The target is a phosphopantetheine-binding protein from Nocardia, possibly just one domain of it. Its site spans helices and adjoining loops, where acidic side chains lie beside hydrophobic ones.

Target sequence: MSERSLSGTAAETIVREALRGFADEAQIRGIEPDEPIREILELDSIDYLTFVERVSAALGERIDEEQYPPVATIRSWTQLVGEMGGGPGDQAPADGDR

The binder is an antibody Fv, numbered sequentially along each chain.

Starting sequences: VH: QVQLQESGPGLVKPSETLSLTCTVSGGSSPDDVEFLGWIRQPPGKGLEWIGSIFNGRSTFYNPSLKSRVTISVDTSKNQFSLKMNSMTAADTAVYYCARETFRYYFDSSERRKELKSYWGQGTLVTVSS VL: QSALTQPPSVSGAPGQRVAISCTGSSANIGGGNSVHWYQQLPRTAPKLLIYGNSNRASGVPDRFSGSQSGTSASLVITGLQPEDEADYFCQSAEFITMNSVFGTGTKVTVL

Co-folded model of the target and the binder:
């Protein structure tokens, strides 16, 4: 089993569940991976902070503003979550994270 | 039914550190998001946000105060605290603690955000020699 | 940082309409941050009145309404009552820094 495929599925689930309450469940499931979620859901600063804190809580990791994807999409956040969730198969060259 | 109560000294000497604690009692929150914050009001003047802690994890501070303010939480005691260094007479104010929560829901197919706001009674802190 | 600008006072007779402006900038209200309004009765803590630009908090009468346009927000009180005599503050967060700022405050006097 590929480490990336299981981590990617779990990571995407975390991201989509963190959008709860911003749209109904069917709408959240239907968001395409590259759609800009802040724009299509009209998230204000506190809404977006709420989303980030939900992702952070699910990971058990602090997410600093410097780490936010430049464009918030299901794909970009899923990639970040997968990297921070830290399977050995992720982008983990010994010196690259610092 | 949520109640907040500030506690701490009413008098602080110049250059010393203010330490206040807010005790939160009553009810659990089904809400998705929580800010715990400190706001002050100099006598006869307006409100100034000092800082907040979001979901017990992320802190945000007023940039004009950031260098001398620390907010912390003690979840085992249902308390959160303010420390403010280097107090001066300009810091004389009523200090409020507050709890603000958000719940997201739909109403007639519109997304809505319900905000609840709870404030302590305030405690006067005087900075005087 | 800079407070949101409000008129220092407004007044009206019972039954009249008063409006309180709250002027910010593109860095806060104009950047899409929500505006909240607080009522502060004399010698008491502020109480939430309006949140999310236009939503009334629980127990707030229909005569209070809020709106936002551009870089400004407005609180309107219709059917002014003697118990509405209080200080009113708007609040918004700065768009990028999440800094919360209050307005300068408006005293409403009922004549």

All structures and binding outcomes here are computational predictions, and none has been measured. Each mutant is compared with the parent, the best design so far.

## Mutant 1

Problem. What does heavy-chain F106G do together with light-chain N33D/M98Q?

Solution. The modelled interface improves, and this mutant becomes the parent. Both light-chain positions previously made no lasting contact. Now D33, in CDR-L1, hydrogen-bonds to the side chain and backbone of target S45, despite the like charge of target D44 nearby. Q98, in CDR-L3, rests against target L49. These gains plausibly outweigh the loss of the heavy-chain F106 ring from target A23 and D24, though no edit is tested alone.

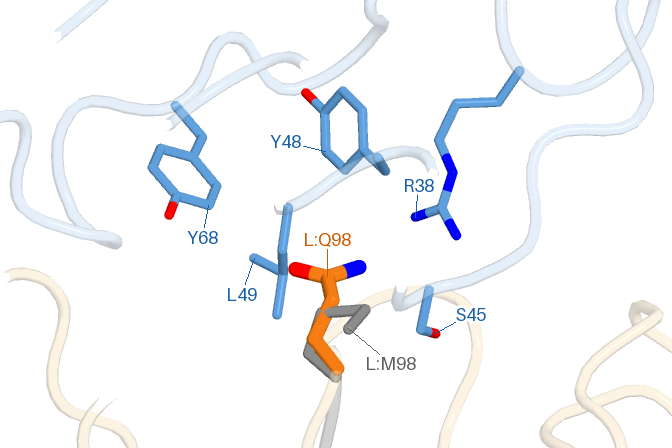
Light-chain M98Q near target S45, Y48 and L49, with the old binder overlaid on the new pose, the old side chain gray, the new one orange and target residues blue. Each close-up shows one of several predicted models, with close polar atoms joined by dashes; some don't hold up in repeat predictions, and the text doesn't count them.

## Mutant 2

Problem. How does heavy-chain F35L/S58T/R103F/D107S fare?

Solution. The modelled interface improves, and all four edits carry forward. In CDR-H1, F35 lay against target I46 and L49, whereas the smaller L35 only grazes I46. T58 brushes target E53, R62, I63 and Y68, and positions 103 and 107 hold no contact before or after. The contacts do not explain the gain.

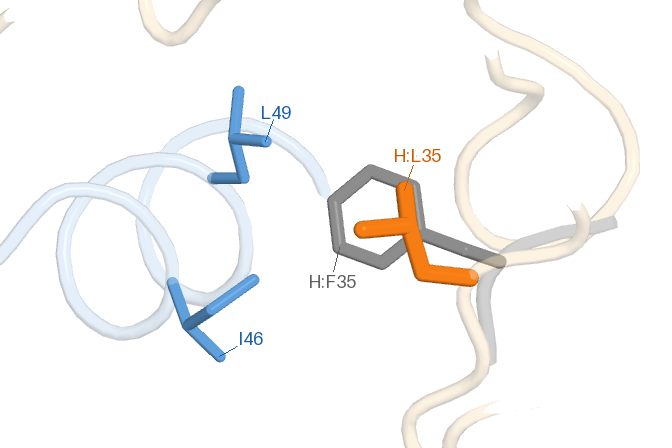
Heavy-chain F35L beside target I46 and L49.

## Mutant 3

Problem. What follows from heavy-chain F60K/F102L with light-chain F95N?

Solution. The modelled interface deteriorates, and the pose shifts. Heavy-chain K60 keeps target L49 but loses E65, while L102 still meets target I46 and adds D44. Light-chain N95 gives up the packing and backbone hydrogen bond that F95 made with target R38. Removing three broad aromatic rings may leave a looser fit.

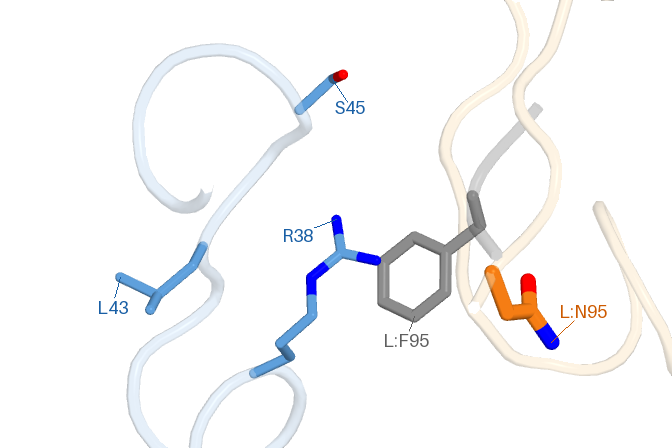
Light-chain F95N near target R38, L43 and S45.

## Mutant 4

Problem. How does the target receive heavy-chain Y104K/K113R with light-chain G32R?

Solution. The modelled interface deteriorates. In CDR-H3, Y104 lay against target F22, D47 and T50 and hydrogen-bonded to the latter two. K104 keeps none of this. Heavy-chain R113 retains the salt bridge to target D47 and touches I46, but drops the bridge to D44. Light-chain R32 reaches target E39 and E42 through D44, apparently without compensating. Positive charge alone seems insufficient on this acidic surface.

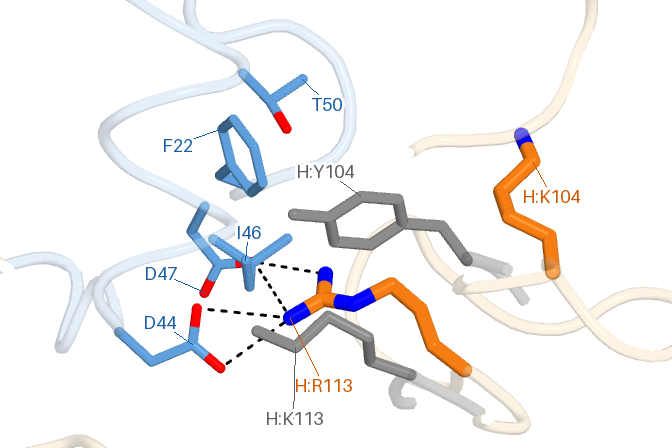
Heavy-chain K113R and Y104K around target F22, D44, I46, D47 and T50.

## Mutant 5

Problem. What happens with heavy-chain G106F/S108D and light-chain T97D?

Solution. The modelled interface deteriorates sharply. The restored heavy-chain F106 meets target E12 in a shifted pose, and both new aspartates lose the light contacts of their predecessors. Hydrogen bonds vanish between heavy-chain Y104 and target T50, and between light-chain D33 and the target S45 backbone. Extra negative charge facing an acidic target could be responsible, as could replacing a flexible glycine.

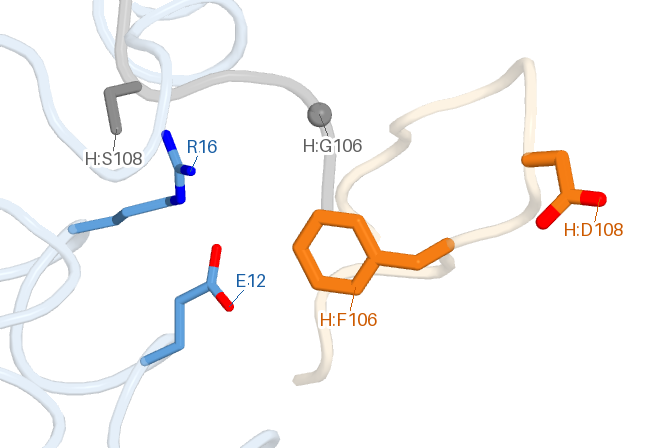
Heavy-chain G106F and S108D with target E12 and R16, the old binder overlaid on the new pose.

## Mutant 6

Problem. What is the effect of heavy-chain F60L/Y104L/R111N?

Solution. There is a large deterioration in the modelled interface, and the pose moves. L60 keeps target L49 and trades E65 for Y68. L104, lacking a hydroxyl, touches only target T50 and forms no hydrogen bonds. N111 loses the arginine's contact with target F22 and its salt bridge to D47. Two edits thus withdraw from the same patch, and their separate costs cannot be read here.

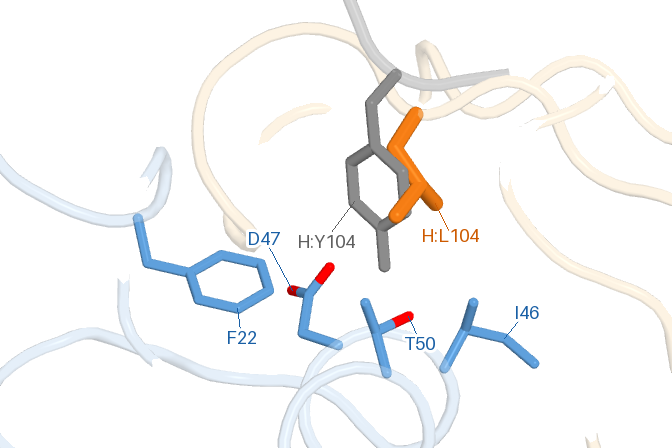
Heavy-chain Y104L near target F22, I46, D47 and T50.

## Mutant 7

Problem. Where does heavy-chain T59D/F60A/S108G leave the design?

Solution. The modelled interface deteriorates. In CDR-H2, D59 gains a salt bridge to target R62, and in CDR-H3, G108 makes a backbone hydrogen bond with target G21. However, A60 is too short to cover target L49 and only skims E65. The lost hydrophobic cover probably matters more than the new polar links at the rim.

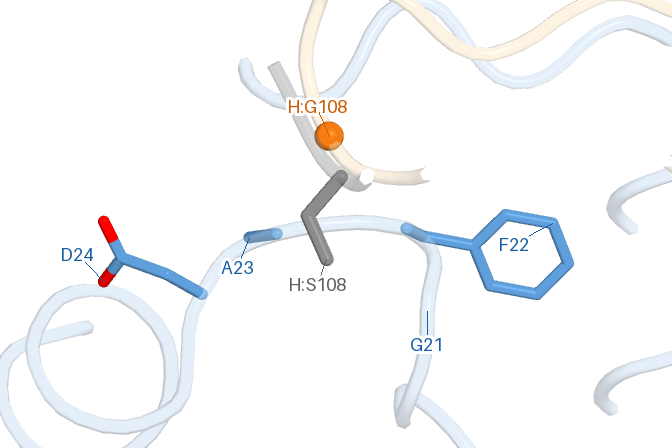
Heavy-chain S108G beside target G21, F22, A23 and D24.

## Mutant 8

Problem. What comes of heavy-chain T59M/F102W/R111Y with light-chain S34Y?

Solution. Again the modelled interface deteriorates. Heavy-chain M59 makes no lasting contact, and W102 meets target I46 just as phenylalanine did. Y111 lies against target G21 and F22 but cannot form the salt bridge to D47. Light-chain Y34 presses against target D44. Elsewhere, heavy-chain Y104 loses its hydrogen bond to target T50, suggesting that the added bulk disturbs its neighbours.

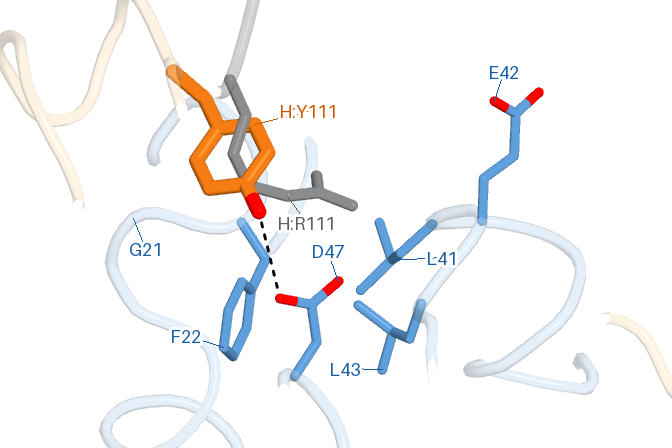
Heavy-chain R111Y near target G21, F22, E42 and D47.

## Mutant 9

Problem. How does heavy-chain T58G/Y104W/R111K perform with light-chain G32E?

Solution. The modelled interface deteriorates greatly. Heavy-chain W104 meets target I46 instead of F22, D47 and T50, so a larger ring does not reproduce tyrosine's contacts. K111 touches target G21 without bridging to D47, and G58 only brushes target R62. Light-chain E32 reaches target R38 and E42 but also lies close to E39, where like charges may repel.

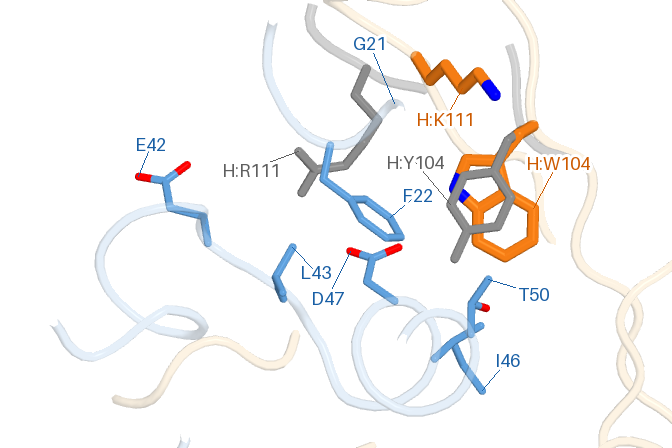
Heavy-chain Y104W and R111K around target G21, F22, I46, D47 and T50.

## Mutant 10

Problem. What does heavy-chain R111N do alongside light-chain I96T?

Solution. The modelled interface improves, making this the parent. Heavy-chain N111 lets go of target F22 and D47, and light-chain position 96 holds no contact either way. Nearby, heavy-chain S107 settles against target F22 and S109 hydrogen-bonds to target E42.

In this model, heavy-chain R112 forms a salt bridge with target D47 and hydrogen-bonds to the backbone of F22, L41 and E42. CDR-H3 may simply sit better with that arginine filling the role. Since mutant 6 also carried R111N, its decline probably owed more to its other edits.

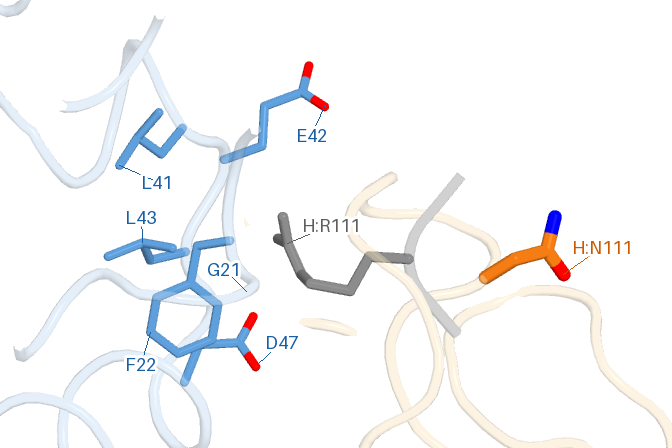
Heavy-chain R111N near target F22, L41, E42 and D47.

## Mutant 11

Problem. What results from heavy-chain N55R/T58W/K113R with light-chain E94N?

Solution. The modelled interface deteriorates severely, and the prediction settles on no reliable pose. In the parent, heavy-chain K113 bridges target D44 and D47 and touches I46, while the other three positions only skim the target. Bulkier CDR-H2 residues or disturbed salt bridges could be the cause, but there are no dependable new contacts to decide it.

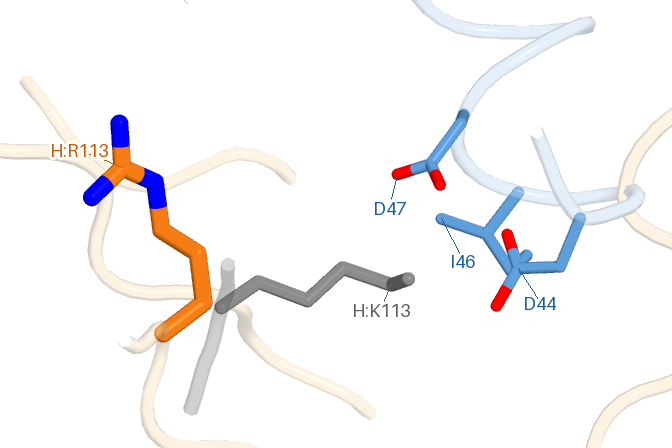
Heavy-chain K113R with target D44, I46 and D47, the mutant overlaid on the parent's pose.

## Mutant 12

Problem. How does the complex respond to heavy-chain F60T/F102G with light-chain D33R?

Solution. The modelled interface deteriorates steeply, and the binder adopts a different pose. The heavy-chain edits remove the rings covering target L49 and I46. Light-chain D33 had a salt bridge to target R38 as well as its hydrogen bonds to S45, but the oppositely charged R33 merely grazes target R20. Several likely anchors disappear together.

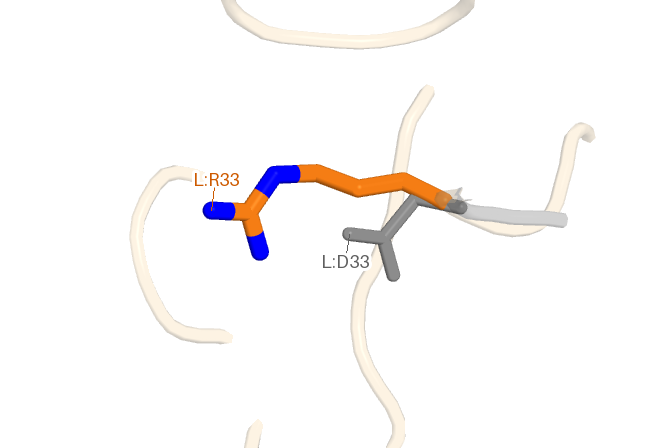
Light-chain D33R, with the old binder overlaid on the new pose and no target residue near enough to draw.

## Mutant 13

Problem. What do heavy-chain N55I/R112F and light-chain F95Y/Q98N produce?

Solution. They produce a large deterioration in the modelled interface. Light-chain Y95 preserves the contacts with target R38, and N98 adds a hydrogen bond to target S45. Heavy-chain I55 leans on target E53. F112, however, loses all of the arginine's contacts, and heavy-chain S107 and S109 release target F22 and E42. R112F is the likeliest cause, since phenylalanine offers neither charge nor side-chain hydrogen-bond donors.

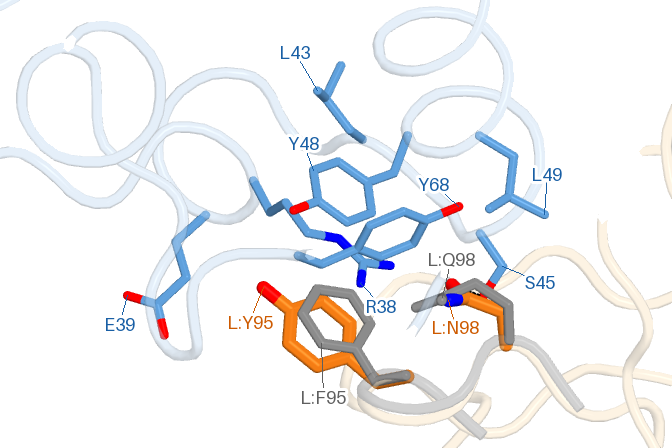
Light-chain Q98N and F95Y around target R38, S45, Y48 and L49.

## Mutant 14

Problem. What happens when heavy-chain F54T joins light-chain Q98F?

Solution. The modelled interface deteriorates markedly. In CDR-H2, F54 spanned target I46, L49, T50 and E53. T54 reaches only E53, with a hydrogen bond, while heavy-chain R57 loses its salt bridge to that residue. Light-chain F98 keeps target S45 and gains Y48, E65 and Y68, but leaves L49. Both edits withdraw from L49, which suggests that covering this hydrophobic spot matters.

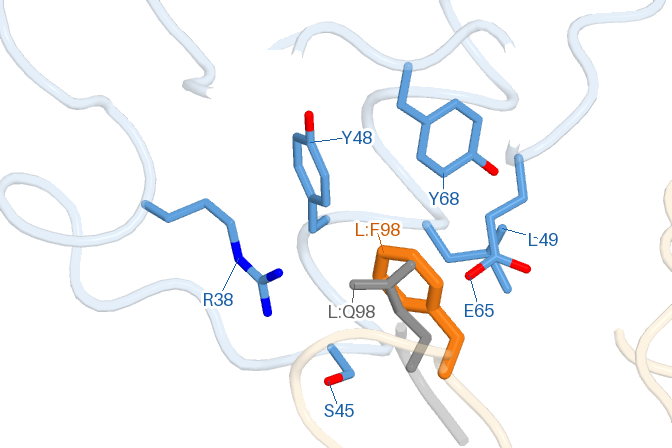
Light-chain Q98F near target S45, Y48, L49, E65 and Y68.

## Mutant 15

Problem. How does heavy-chain Y104I/G106K compare with the parent?

Solution. The modelled interface deteriorates by a wide margin. I104 touches only target T50 and cannot supply tyrosine's hydrogen bonds, while K106 finds no stable partner. Heavy-chain S107 and S109 also lose target F22 and E42. Either edit could be unsettling the loop.

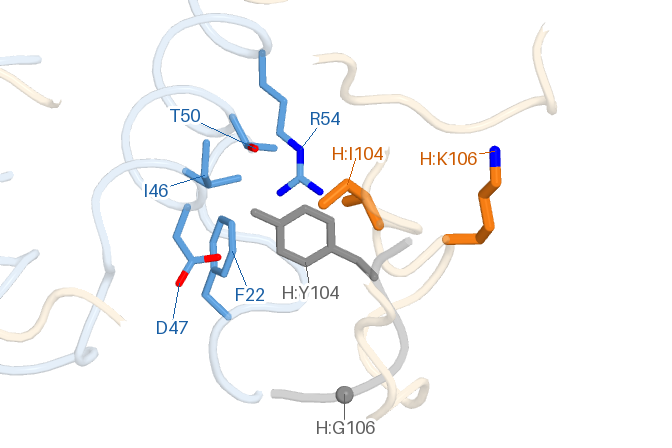
Heavy-chain Y104I and G106K with target F22, D47, T50 and R54.

## Mutant 16

Problem. What is the outcome of heavy-chain Y104D/R112V with light-chain F95I?

Solution. The pose shifts and the modelled interface deteriorates sharply. Heavy-chain D104 leaves the tyrosine's partners for a salt bridge with target R54, and V112 holds no contact, so target D47 loses both. Light-chain I95 keeps the backbone hydrogen bond to target R38 but not the packing. The new salt bridge appears a poor exchange for this network.

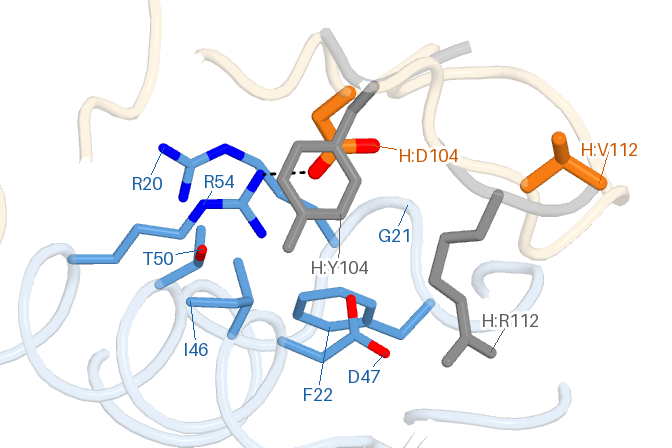
Heavy-chain Y104D and R112V around target F22, D47, T50 and R54.

## Mutant 17

Problem. What does heavy-chain V33L/R57K/Y104M change?

Solution. The modelled interface deteriorates substantially. In CDR-H1, L33 sits more firmly against target T50. K57 preserves the salt bridge to target E53 and the backbone hydrogen bond to R62. M104 reaches target G21 and F22 but abandons D47 and T50, and heavy-chain S107 and S109 lose their contacts. With the other edits keeping or adding contacts, the missing tyrosine is the probable cause.

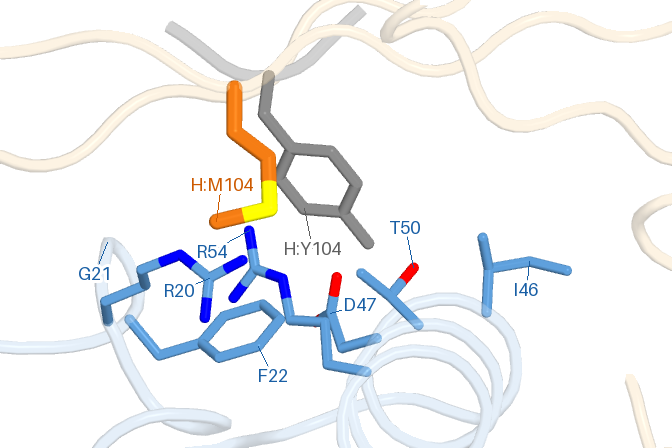
Heavy-chain Y104M near target G21, F22, D47 and T50.

## Mutant 18

Problem. How does light-chain D33N/F95T fare?

Solution. The modelled interface deteriorates severely, leaving no trustworthy pose. In the parent, both positions hold target R38, D33 by charge and F95 through packing and its backbone. Neutral asparagine cannot form the salt bridge, and threonine offers much less surface. Weakening both at once may undo the light chain's grip.

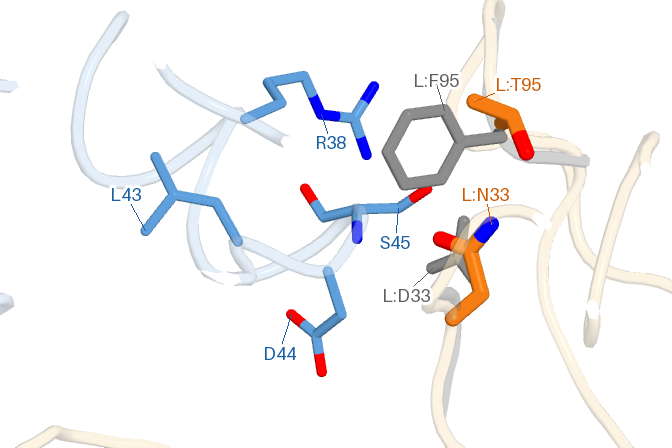
Light-chain D33N and F95T with target R38, D44 and S45, the mutant overlaid on the parent's pose.

## What the target wants

The best design is mutant 10, which carries heavy-chain F35L/S58T/R103F/F106G/D107S/R111N and light-chain N33D/I96T/M98Q. Its modelled interface is greatly improved over the start and is predicted with confidence.

Final sequences: VH: QVQLQESGPGLVKPSETLSLTCTVSGGSSPDDVELLGWIRQPPGKGLEWIGSIFNGRTTFYNPSLKSRVTISVDTSKNQFSLKMNSMTAADTAVYYCARETFFYYGSSSENRKELKSYWGQGTLVTVSS VL: QSALTQPPSVSGAPGQRVAISCTGSSANIGGGDSVHWYQQLPRTAPKLLIYGNSNRASGVPDRFSGSQSGTSASLVITGLQPEDEADYFCQSAEFTTQNSVFGTGTKVTVL

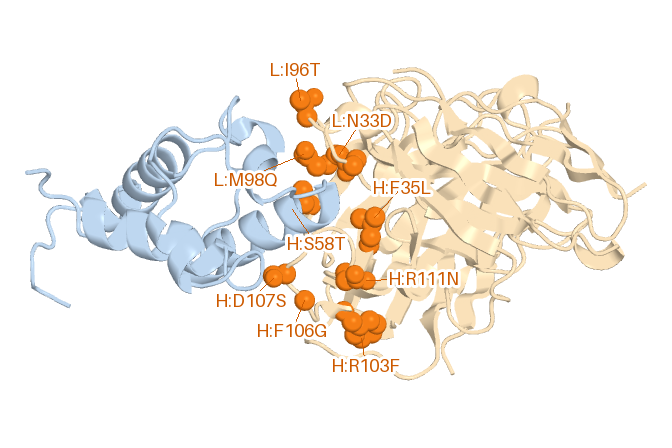
The whole final complex, with the target pale blue, the binder pale orange and side chains that differ from the start as orange spheres.

The predictions favor aromatic cover for the helical face around target I46 and L49, supplied by phenylalanines at heavy-chain 54, 60 and 102. Heavy-chain 104 is best served by tyrosine, whose ring and hydroxyl together engage target F22, D47 and T50. Every mutant replacing it fared worse, although each carried other edits too.

They also favor precisely placed charges. Heavy-chain R112 reaches target D47 and the neighbouring loop backbone, K113 bridges target D44 and D47, and a basic residue at heavy-chain 57 pairs with target E53. Small heavy-chain serines at 107 and 109 fit against target F22 and E42. On the light chain, the models prefer aspartate at 33 for target R38 and S45, an aromatic ring at 95 against R38, and glutamine at 98 over S45 and L49.

The predictions argue against shrinking the central rings, making heavy-chain 112 hydrophobic, removing the negative charge at light-chain 33, and trading established contacts for extra bulk or salt bridges at the rim.